# Mutating a nanobody against a Flavobacterium DUF1735 domain-containing protein

The target, a DUF1735 domain-containing protein from Flavobacterium: MKKIYLLFLLALALCGCEKDDICDSSTSTTPRLVIEFYDYTNPAVLKNVTDLKVMGTGADEAIVFNSTLPEEDQNRYLANTNKIMLPLKINDDTVEYTLTLNSGNAVLNVTDIIRLNYTRTSEYVSRACGYKTLFKLNPDFNDNTSPLIINNIPTANSGNWIRNVEIIKSNLETENETHVKIFF

The starting nanobody, numbered sequentially along its chain: QVQLVESGGGLVQAGGSLRLSCAASGRTSGINATAWFRQAPGKEREFVAAVYRSGMTRYADSVKGRFTISRDNAKNTVFLQMNSLKPEDTAVYYCAALYHGYRPSSEEYYKYWGQGTQVTVSS

The predicted pose of the binder on its target:
């Protein structure tokens, strides 16, 4: 009888102590840029990229798309989907990515470079979770501050394999929506 | 530094057709997309259709399948072919140019505007 009350009191103390000190996995985090790919000739139709490798300028490793593959498997870096998510830098107002389609195919590989420009806002989440960063893609400029720059040409809307780009949502607050569409 | 001139508006009966033209002059090489917007009396201006320099097109749901936007690169002219016209298509139609931009449906990013052309569809 007395031992049961002690166990019950101990359980209550554990519940009370952990509520405010734990950052739940369900808590929203710093969002990534959501990019969807579409067929240029039929722009309502989603289109899978083929062996897309994405490498950040200055990064040590390409973006991992297939994390369940072993670290030595090069296919872990290759997307074959119609949707990817790319992180933005939280310590800078710009990020640059090299996007290589048909990576590893010496005949068919083709590369475009995109640079994203944005502003950042820190948002307090909780004492346990700290802060997250929200992003806003810049307005449509025609200089080095344009929201998306292809192959270092601020006025371009196409590249070597990218045929067109649209910004659908400028405020990057969640990953449950598409921010950018790429047509190829 | 870009001038846009619309033409081709007028009065037409429901079910009829009209073709609008938008001639661009000046520094046209910076135009990424050309679009049509329209404003009916007492309503906000709304997106109708856009054509990119690349040739890709976009349509508002209300006109999809009835309107076709096209571009003649040699003459810096964009056309809006309007078929199966309805009384609710009655509006002033504006041509606009998106100068180095990525947001074709958002009128706030269109730098250059024409004066508009009236389209009236009688029942």
């Amino acid at each position: 009888m007395k031992k049961i009350y002690l166990l019950f009191l101990l359980a209550l103390a554990l519940c009370g102590c952990e509520k405010d000190d734990i950052c739940d996995s369900s808590t929203s985090t710093t969002p990534r840029l959501v990019i969807e790919f579409y067929d240029y000739t039929n722009p309502a139709v989603l289109k899978n990229v083929t062996d897309l490798k994405v490498m950040g300028t200055g990064a040590d490793e390409a973006i991992v798309f297939n994390s369940t593959l072993p670290e030595e498997d090069q296919n872990r870096y290759l997307a074959n989907t119609n949707k990817i998510m790319l992180p933005l830098k939280i310590n800078d107002d710009t990020v640059e990515y090299t996007l290589t389609l048909n990576s590893g195919n010496a005949v068919l590989n083709v590369t475009d470079i995109i640079r994203l420009n944005y502003t950042r806002t820190s948002e307090y989440v909780s004492r346990a979770c700290g802060y997250k960063t929200l992003f806003k893609l810049n307005p449509d400029f025609n200089d080095n501050t344009s929201p998306l720059i292809i192959n270092n040409i601020p006025t371009a809307n196409s590249g070597n394999w990218i045929r067109n780009v649209e910004i659908i949502k400028s405020n990057l607050e969640t990953e449950n929506e598409t921010h950018v569409k790429i047509f190829f | 530094q870009v001038q846009l001139v619309e033409s081709g508006g007028g009065l037409v009966q429901a079910g009829g057709s009209l073709r609008l033209s938008c001639a661009a002059s000046g520094r046209t090489s910076g135009i990424n997309a050309t679009a049509w917007f329209r404003q009916a009396p007492g309503k906000e201006r709304e997106f109708v259709a856009a054509v990119y320099r690349s040739g890709m097109t976009r349509y508002a749901d209300s006109v999809k399948g009835r309107f076709t936007i096209s571009r003649d690169n040699a003459k810096n002219t964009v056309f809006l072919q309007m078929n199966s016209l309805k009384p609710e298509d009655t509006a002033v139609y504006y041509c606009a140019a998106l100068y180095h931009g990525y947001r074709p449906s958002s009128e706030e990013y269109y730098k250059y505007w024409g004066q508009g052309t009236q389209v009236t569809v009688s029942s």

All structures and outcomes here were computed, and none has been tested experimentally.

## Y52F

Y52F, placed in the starting design, shifted predicted binding very unfavorably. In the binder's CDR2, Tyr52 had rested against the target's Asn164 and Glu166 and hydrogen-bonded to Glu166. Phenylalanine keeps the ring and drops only the hydroxyl, yet the mutant could not be placed reliably, suggesting that the bond to the carboxylate was an anchor.

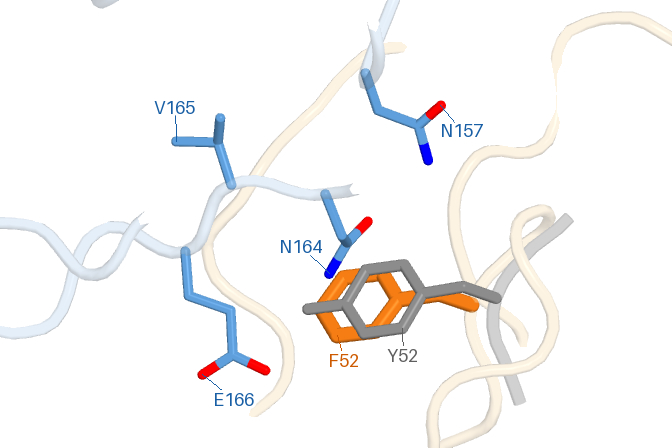
Y52F beside target Asn164 and Glu166, with the old side chain gray, the new one orange and target residues blue. Dashes in these pictures mark polar contacts in a single prediction; the description keeps to bonds found in a majority of the models.

## R53K, L98V, Y102T and Y109I

With R53K, L98V, Y102T and Y109I, predicted binding fell steeply. Binder Arg53 and Leu98 had contributed little direct contact, while Tyr109 lay against target Pro139 and Asp140. Tyr102, in CDR3, had nestled among target Pro147, Leu148, Val165 and Ile167, hydrogen-bonding to the Leu148 and Ala156 backbone. No dependable complex emerged. Losing that ring is the likeliest cause, though no mutation was isolated.

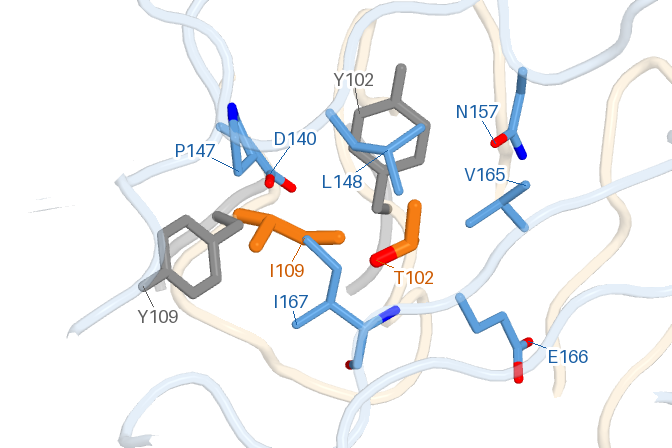
Y102T and Y109I laid onto the earlier pose, near target Asp140, Pro147, Leu148 and Ile167.

## S54G and R103Y

After S54G and R103Y, the binder was predicted to hold the target more tightly than the starting design did. Its Gly54 kept a backbone hydrogen bond to target Tyr40 but lost serine's packing there. Tyr103 gave up arginine's salt bridge to target Asp140 and hydrogen bond to Ser170, kept the bond to the Asn138 backbone, and added contacts with Pro139 and Pro147. Binder His100 gained hydrogen bonds to target Asp140 and Asp143.

Aromatic rings sit well against prolines, which may have outweighed the lost charge pair, although the mutations were not tested separately. Both were carried forward.

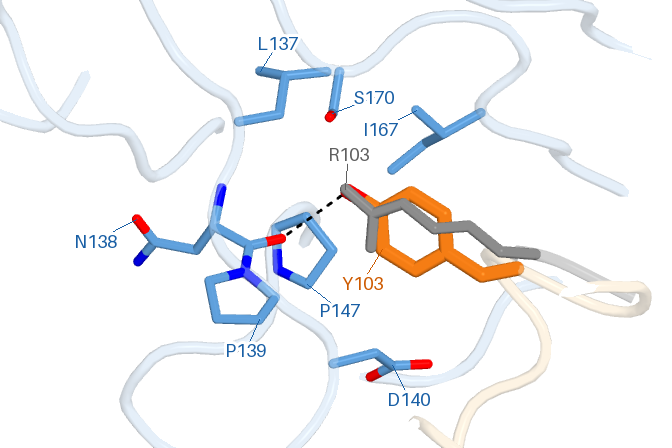
R103Y among target Asn138, Pro139, Asp140, Pro147, Ile167 and Ser170.

## N32W, Y102F, P104R and E108M

N32W, Y102F, P104R and E108M, added to the best design so far, sharply weakened predicted binding. The binder's Asn32 had hydrogen-bonded to target Asn157, Pro104 had leaned on Glu166, and Glu108 had only grazed Phe141. Phe102 lacked the hydroxyl with which tyrosine could reach the target backbone at Leu148 and Thr155. Lost hydrogen bonds or added bulk could have been responsible, but the docking was too uncertain to say.

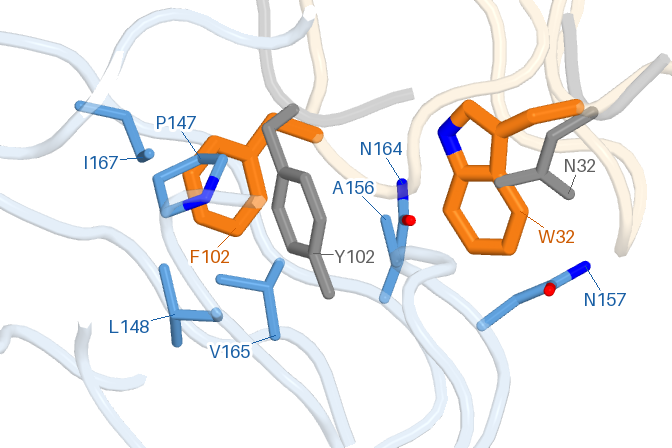
Y102F and N32W laid onto the earlier pose, near target Leu148, Ala156, Asn157 and Ile167.

## Y102M

With Y102M alone, predicted binding dropped a long way. The binder's Met102 still touched target Leu148, Ala156 and Ile167 and kept the main-chain bond with Ile167. However, the hydrogen bonds to the Leu148 and Thr155 backbone disappeared, as did contacts including Pro147 and Val165. Hydrophobicity was apparently insufficient in a site that suited a flat ring with a polar tip.

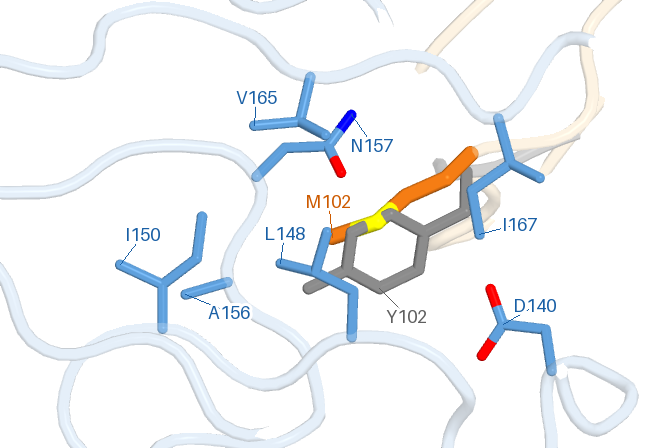
Y102M near target Leu148, Ala156, Val165 and Ile167.

## G101M and Y102W

After G101M and Y102W, the predicted grip was much looser than that of the best design so far. The binder shifted, and Met101 took over contacts with target Leu148 and Val165 and the main-chain bond with Ile167. Trp102 touched only Ile167 and Ser170, while binder His100 lost target Asn142 and Asp143. The two bulkier residues seem to have displaced the loop without replacing tyrosine's hydrogen bonds.

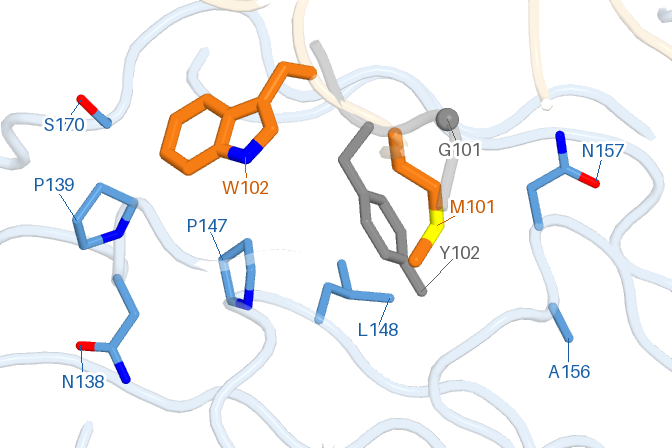
Y102W and G101M near target Pro147, Leu148, Asn157 and Ser170.

## Y102D and Y103S

Y102D and Y103S together moved predicted binding far in the unfavorable direction. They removed both rings with which the tip of CDR3 had covered target Pro147 and Ile167, and no credible arrangement was found. Short polar side chains probably could not fill that space, and the new aspartate may also have been repelled by target Asp140.

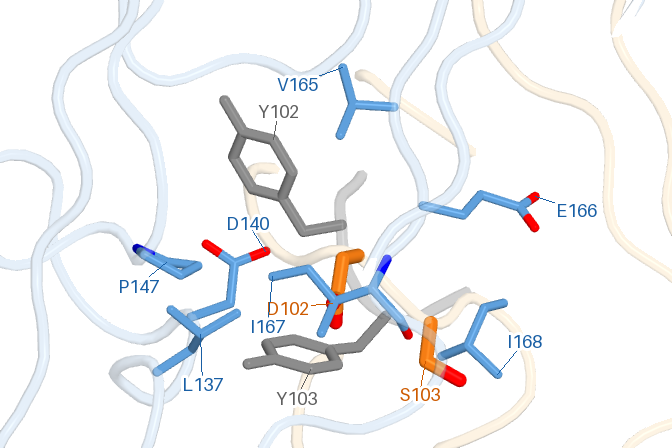
Y102D and Y103S laid onto the earlier pose, near target Asp140, Pro147 and Ile167.

## Y52Q and Y102Q

For Y52Q with Y102Q, predicted binding went down heavily. The binder's tyrosines had hydrogen-bonded to target Glu166 and to the backbone of Leu148 and Thr155, respectively. Glutamine can donate such bonds too, but it is shorter, more flexible and has no ring. The mutant found no settled position, hinting that polarity alone was not enough at one or both sites.

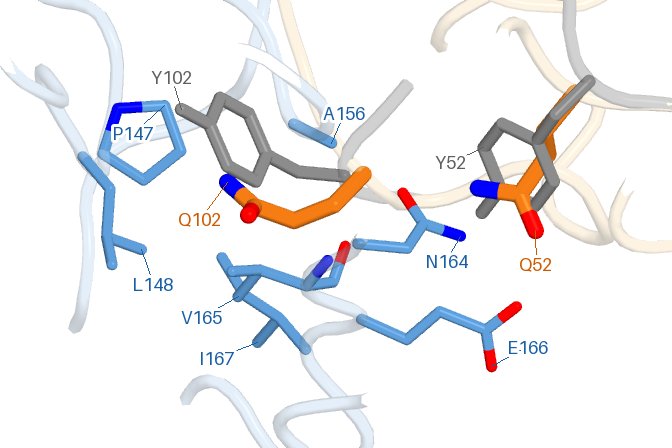
Y102Q and Y52Q laid onto the earlier pose, near target Leu148, Asn164, Glu166 and Ile167.

## N32Y, Y52K, Y99E and Y109F

After N32Y, Y52K, Y99E and Y109F, the binder was expected to hold on far more loosely. Its Asn32 and Tyr52 had hydrogen-bonded to target Asn157 and Glu166, Tyr99 had brushed Thr155, and Tyr109 had covered Pro139 to Phe141. Lysine might in principle pair with Glu166, but the model gave no trustworthy complex, and the blame could not be divided.

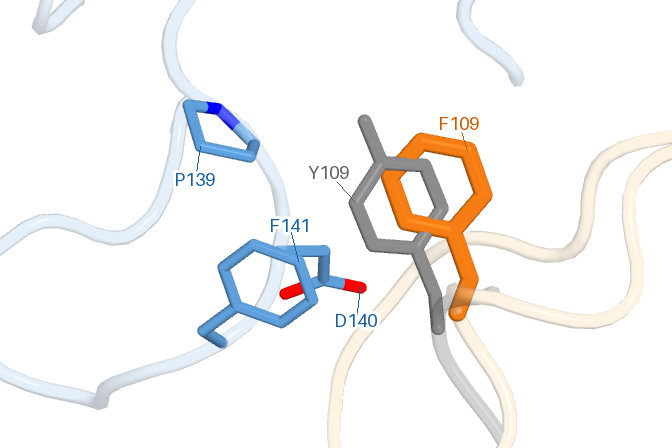
Y109F laid onto the earlier pose, beside target Pro139, Asp140 and Phe141.

## N32F

N32F, introduced into the best design so far, was strongly unfavorable for predicted binding. This CDR1 residue traded its hydrogen bond to target Asn157 for ring contacts with Thr155, Ala156 and Asn157. Binder Tyr102 gained some contacts, but His100 lost its bond to target Asp140 and its packing against Asn142 and Asp143. A large nonpolar group probably fitted this polar loop poorly and disturbed CDR3.

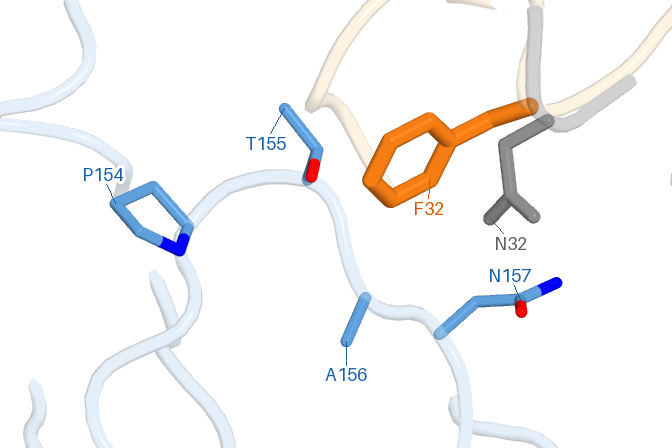
N32F beside target Thr155, Ala156 and Asn157.

## H100V

With H100V, predicted binding rose. The binder's histidine had hydrogen-bonded to target Asp140 and Asp143, whereas valine sat against Asp140, Phe141 and Pro147, and the pose shifted. Binder Tyr102 left target Leu148 for roughly the site Tyr103 had occupied, among Pro139, Pro147, Ile167 and Ser170, bonding to the Leu137 and Asn138 backbone. Binder Arg53 also gained a hydrogen bond to the target's Thr155 backbone.

A compact, branched side chain may have let CDR3 seat better, which would explain a gain despite the lost polar contacts. This mutant became the best design so far.

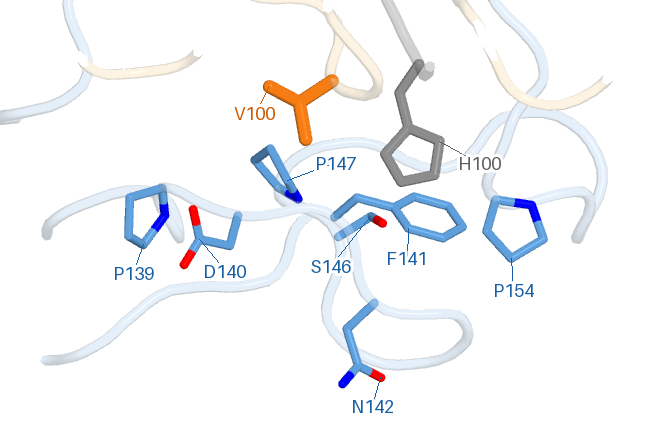
H100V near target Asp140, Phe141, Asn142 and Pro147.

## Y102V

After Y102V, the modelled hold was much weaker than in the best design so far, and the binder's placement became uncertain. Valine could neither span the target's Pro139, Pro147 and Ile167 as tyrosine had nor offer a hydroxyl to the Leu137 and Asn138 backbone. Even in its new site, position 102 appeared to need both ring and polar tip.

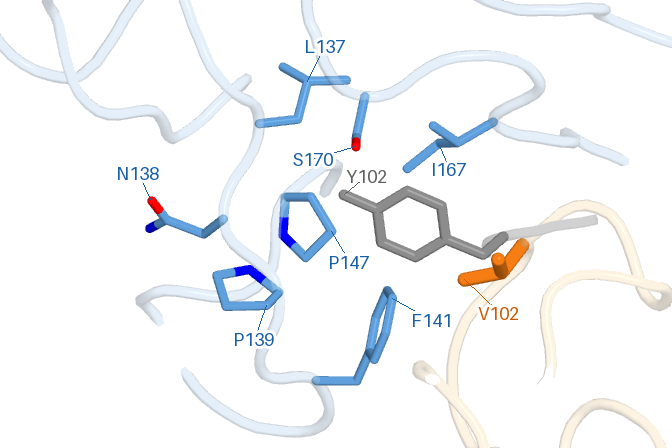
Y102V among target Leu137, Asn138, Pro139, Pro147 and Ile167.

## G30F

G30F, placed in the best design so far, lowered predicted binding considerably. The binder's CDR1 glycine had only skimmed target Thr155, and phenylalanine made fuller contact with it. Elsewhere, binder Met56 lost target Glu166, and binder Arg58 came near the like charge of target Lys181. These modest changes do not readily explain so large a loss.

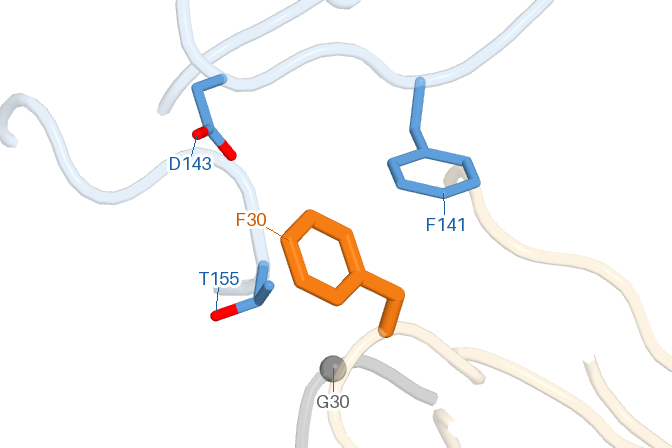
G30F near target Phe141, Asp143 and Thr155.

## S29T, G30F, G54S and V100T

With S29T, G30F, G54S and V100T, predicted binding went up. The binder's Phe30 now reached target Phe141 as well as Thr155. Restoring Ser54 recovered the packing against target Tyr40 and brought a hydrogen bond to Asn164. Thr100 kept valine's three partners, and Thr29, like serine, stayed marginal to Thr155.

Since G30F alone had been harmful, its companions evidently mattered, perhaps by allowing the two phenylalanines to meet. No single mutation could be credited, and all four were carried forward.

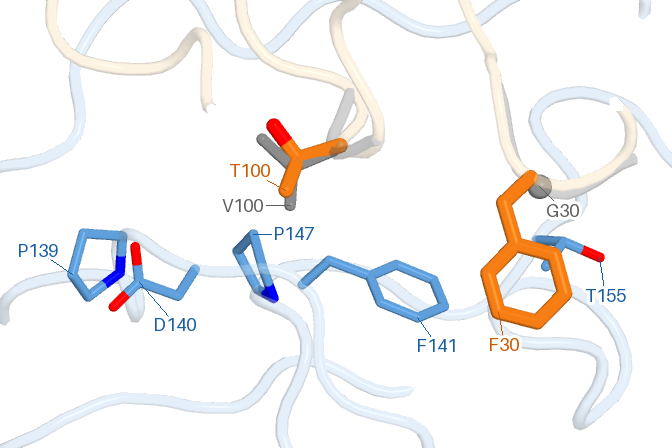
V100T and G30F near target Asp140, Phe141, Pro147 and Thr155.

## T29V and S54P

After T29V and S54P, the binder was predicted to cling far less tightly than the best design so far, with no well-defined docking. Its Thr29 had hardly met the target, but Ser54 had hydrogen-bonded to target Tyr40 and Asn164. Proline lacks both a hydroxyl and a backbone NH and constrains the loop, making it the stronger suspect.

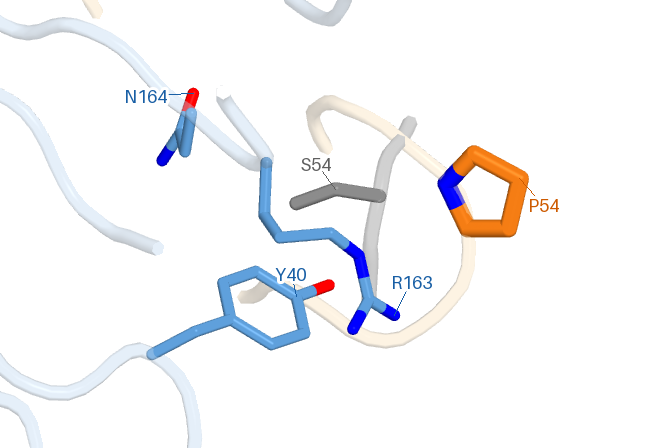
S54P near target Tyr40, Arg163 and Asn164.

## F30G and Y52S

F30G and Y52S shifted predicted binding markedly for the worse, and the complex could not be modelled with confidence. Glycine removed the ring that had met target Phe141 and Thr155, while serine's hydroxyl was probably too close to the backbone to reach Glu166. Earlier designs had docked with Gly30, whereas none had without Tyr52, which points toward Y52S.

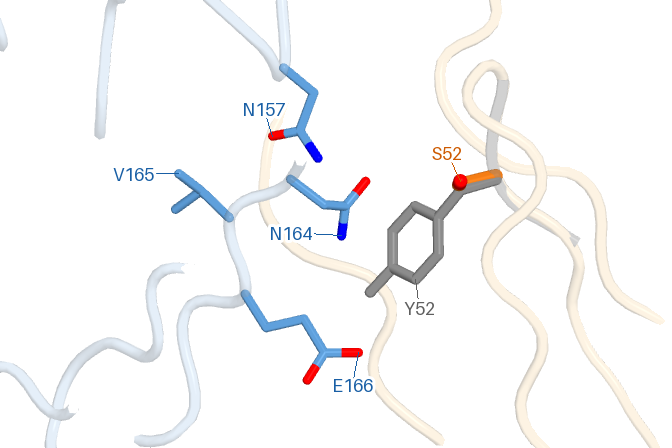
Y52S laid onto the earlier pose, beside target Asn164 and Glu166.

## Y103L and Y109D

With Y103L and Y109D, predicted binding declined steeply. By now the binder's Tyr103 lay against target Glu166 and Ile168, its backbone bonded to Ile167, while Tyr109 touched Pro139 and hydrogen-bonded to Ser170. No convincing pose remained. Losing two broad rings and adding a negative charge against an acidic target could both have contributed.

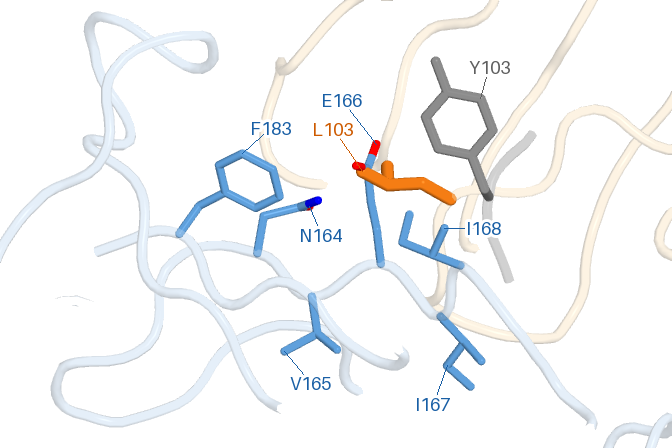
Y103L laid onto the earlier pose, near target Glu166, Ile167 and Ile168.

## What the predictions favor against this target

The best design overall differed from the start by S29T, G30F, H100T and R103Y. It was predicted to bind far better, with a confidently modelled interface.

Its sequence: QVQLVESGGGLVQAGGSLRLSCAASGRTTFINATAWFRQAPGKEREFVAAVYRSGMTRYADSVKGRFTISRDNAKNTVFLQMNSLKPEDTAVYYCAALYTGYYPSSEEYYKYWGQGTQVTVSS

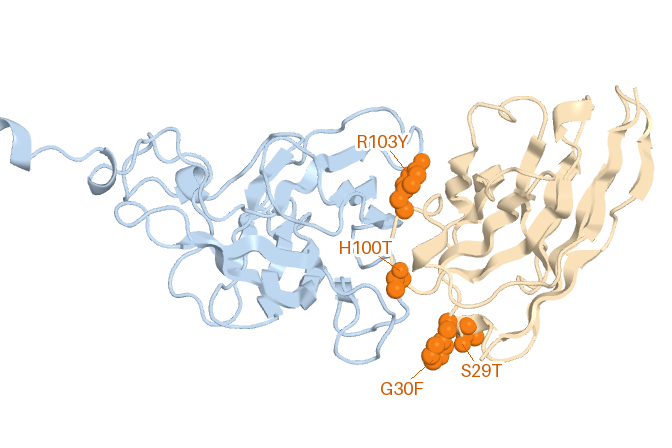
The whole final complex, with the target pale blue, the binder pale orange and side chains that differ from the start as orange spheres.

The predictions favor two tyrosine anchors on the binder, each supplying a ring and a hydroxyl. Tyr52 addresses target Asn164 and Glu166, while Tyr102 lies among Pro139, Pro147 and Ile167 and bonds to the Leu137 and Asn138 backbone. Every mutant replacing either was predicted to bind far worse.

Around these, the predictions favor binder Gly101 and Tyr103 pairing through their backbones with target Ile167, and Tyr109 bridging Pro139 and Ser170. Position 100 suits a compact, branched valine or threonine against target Phe141 and Pro147. In CDR2, Ser54 and Met56 meet target Tyr40 and Asn164, and Arg58 pairs with Glu166, though the last two binder positions were never varied. Binder Phe30 against target Phe141 was favored only with its accompanying mutations.

The predictions argue against an aromatic residue at binder position 32 and, less cleanly, against proline at 54, extra bulk at 101, and small or acidic replacements for the CDR3 tyrosines.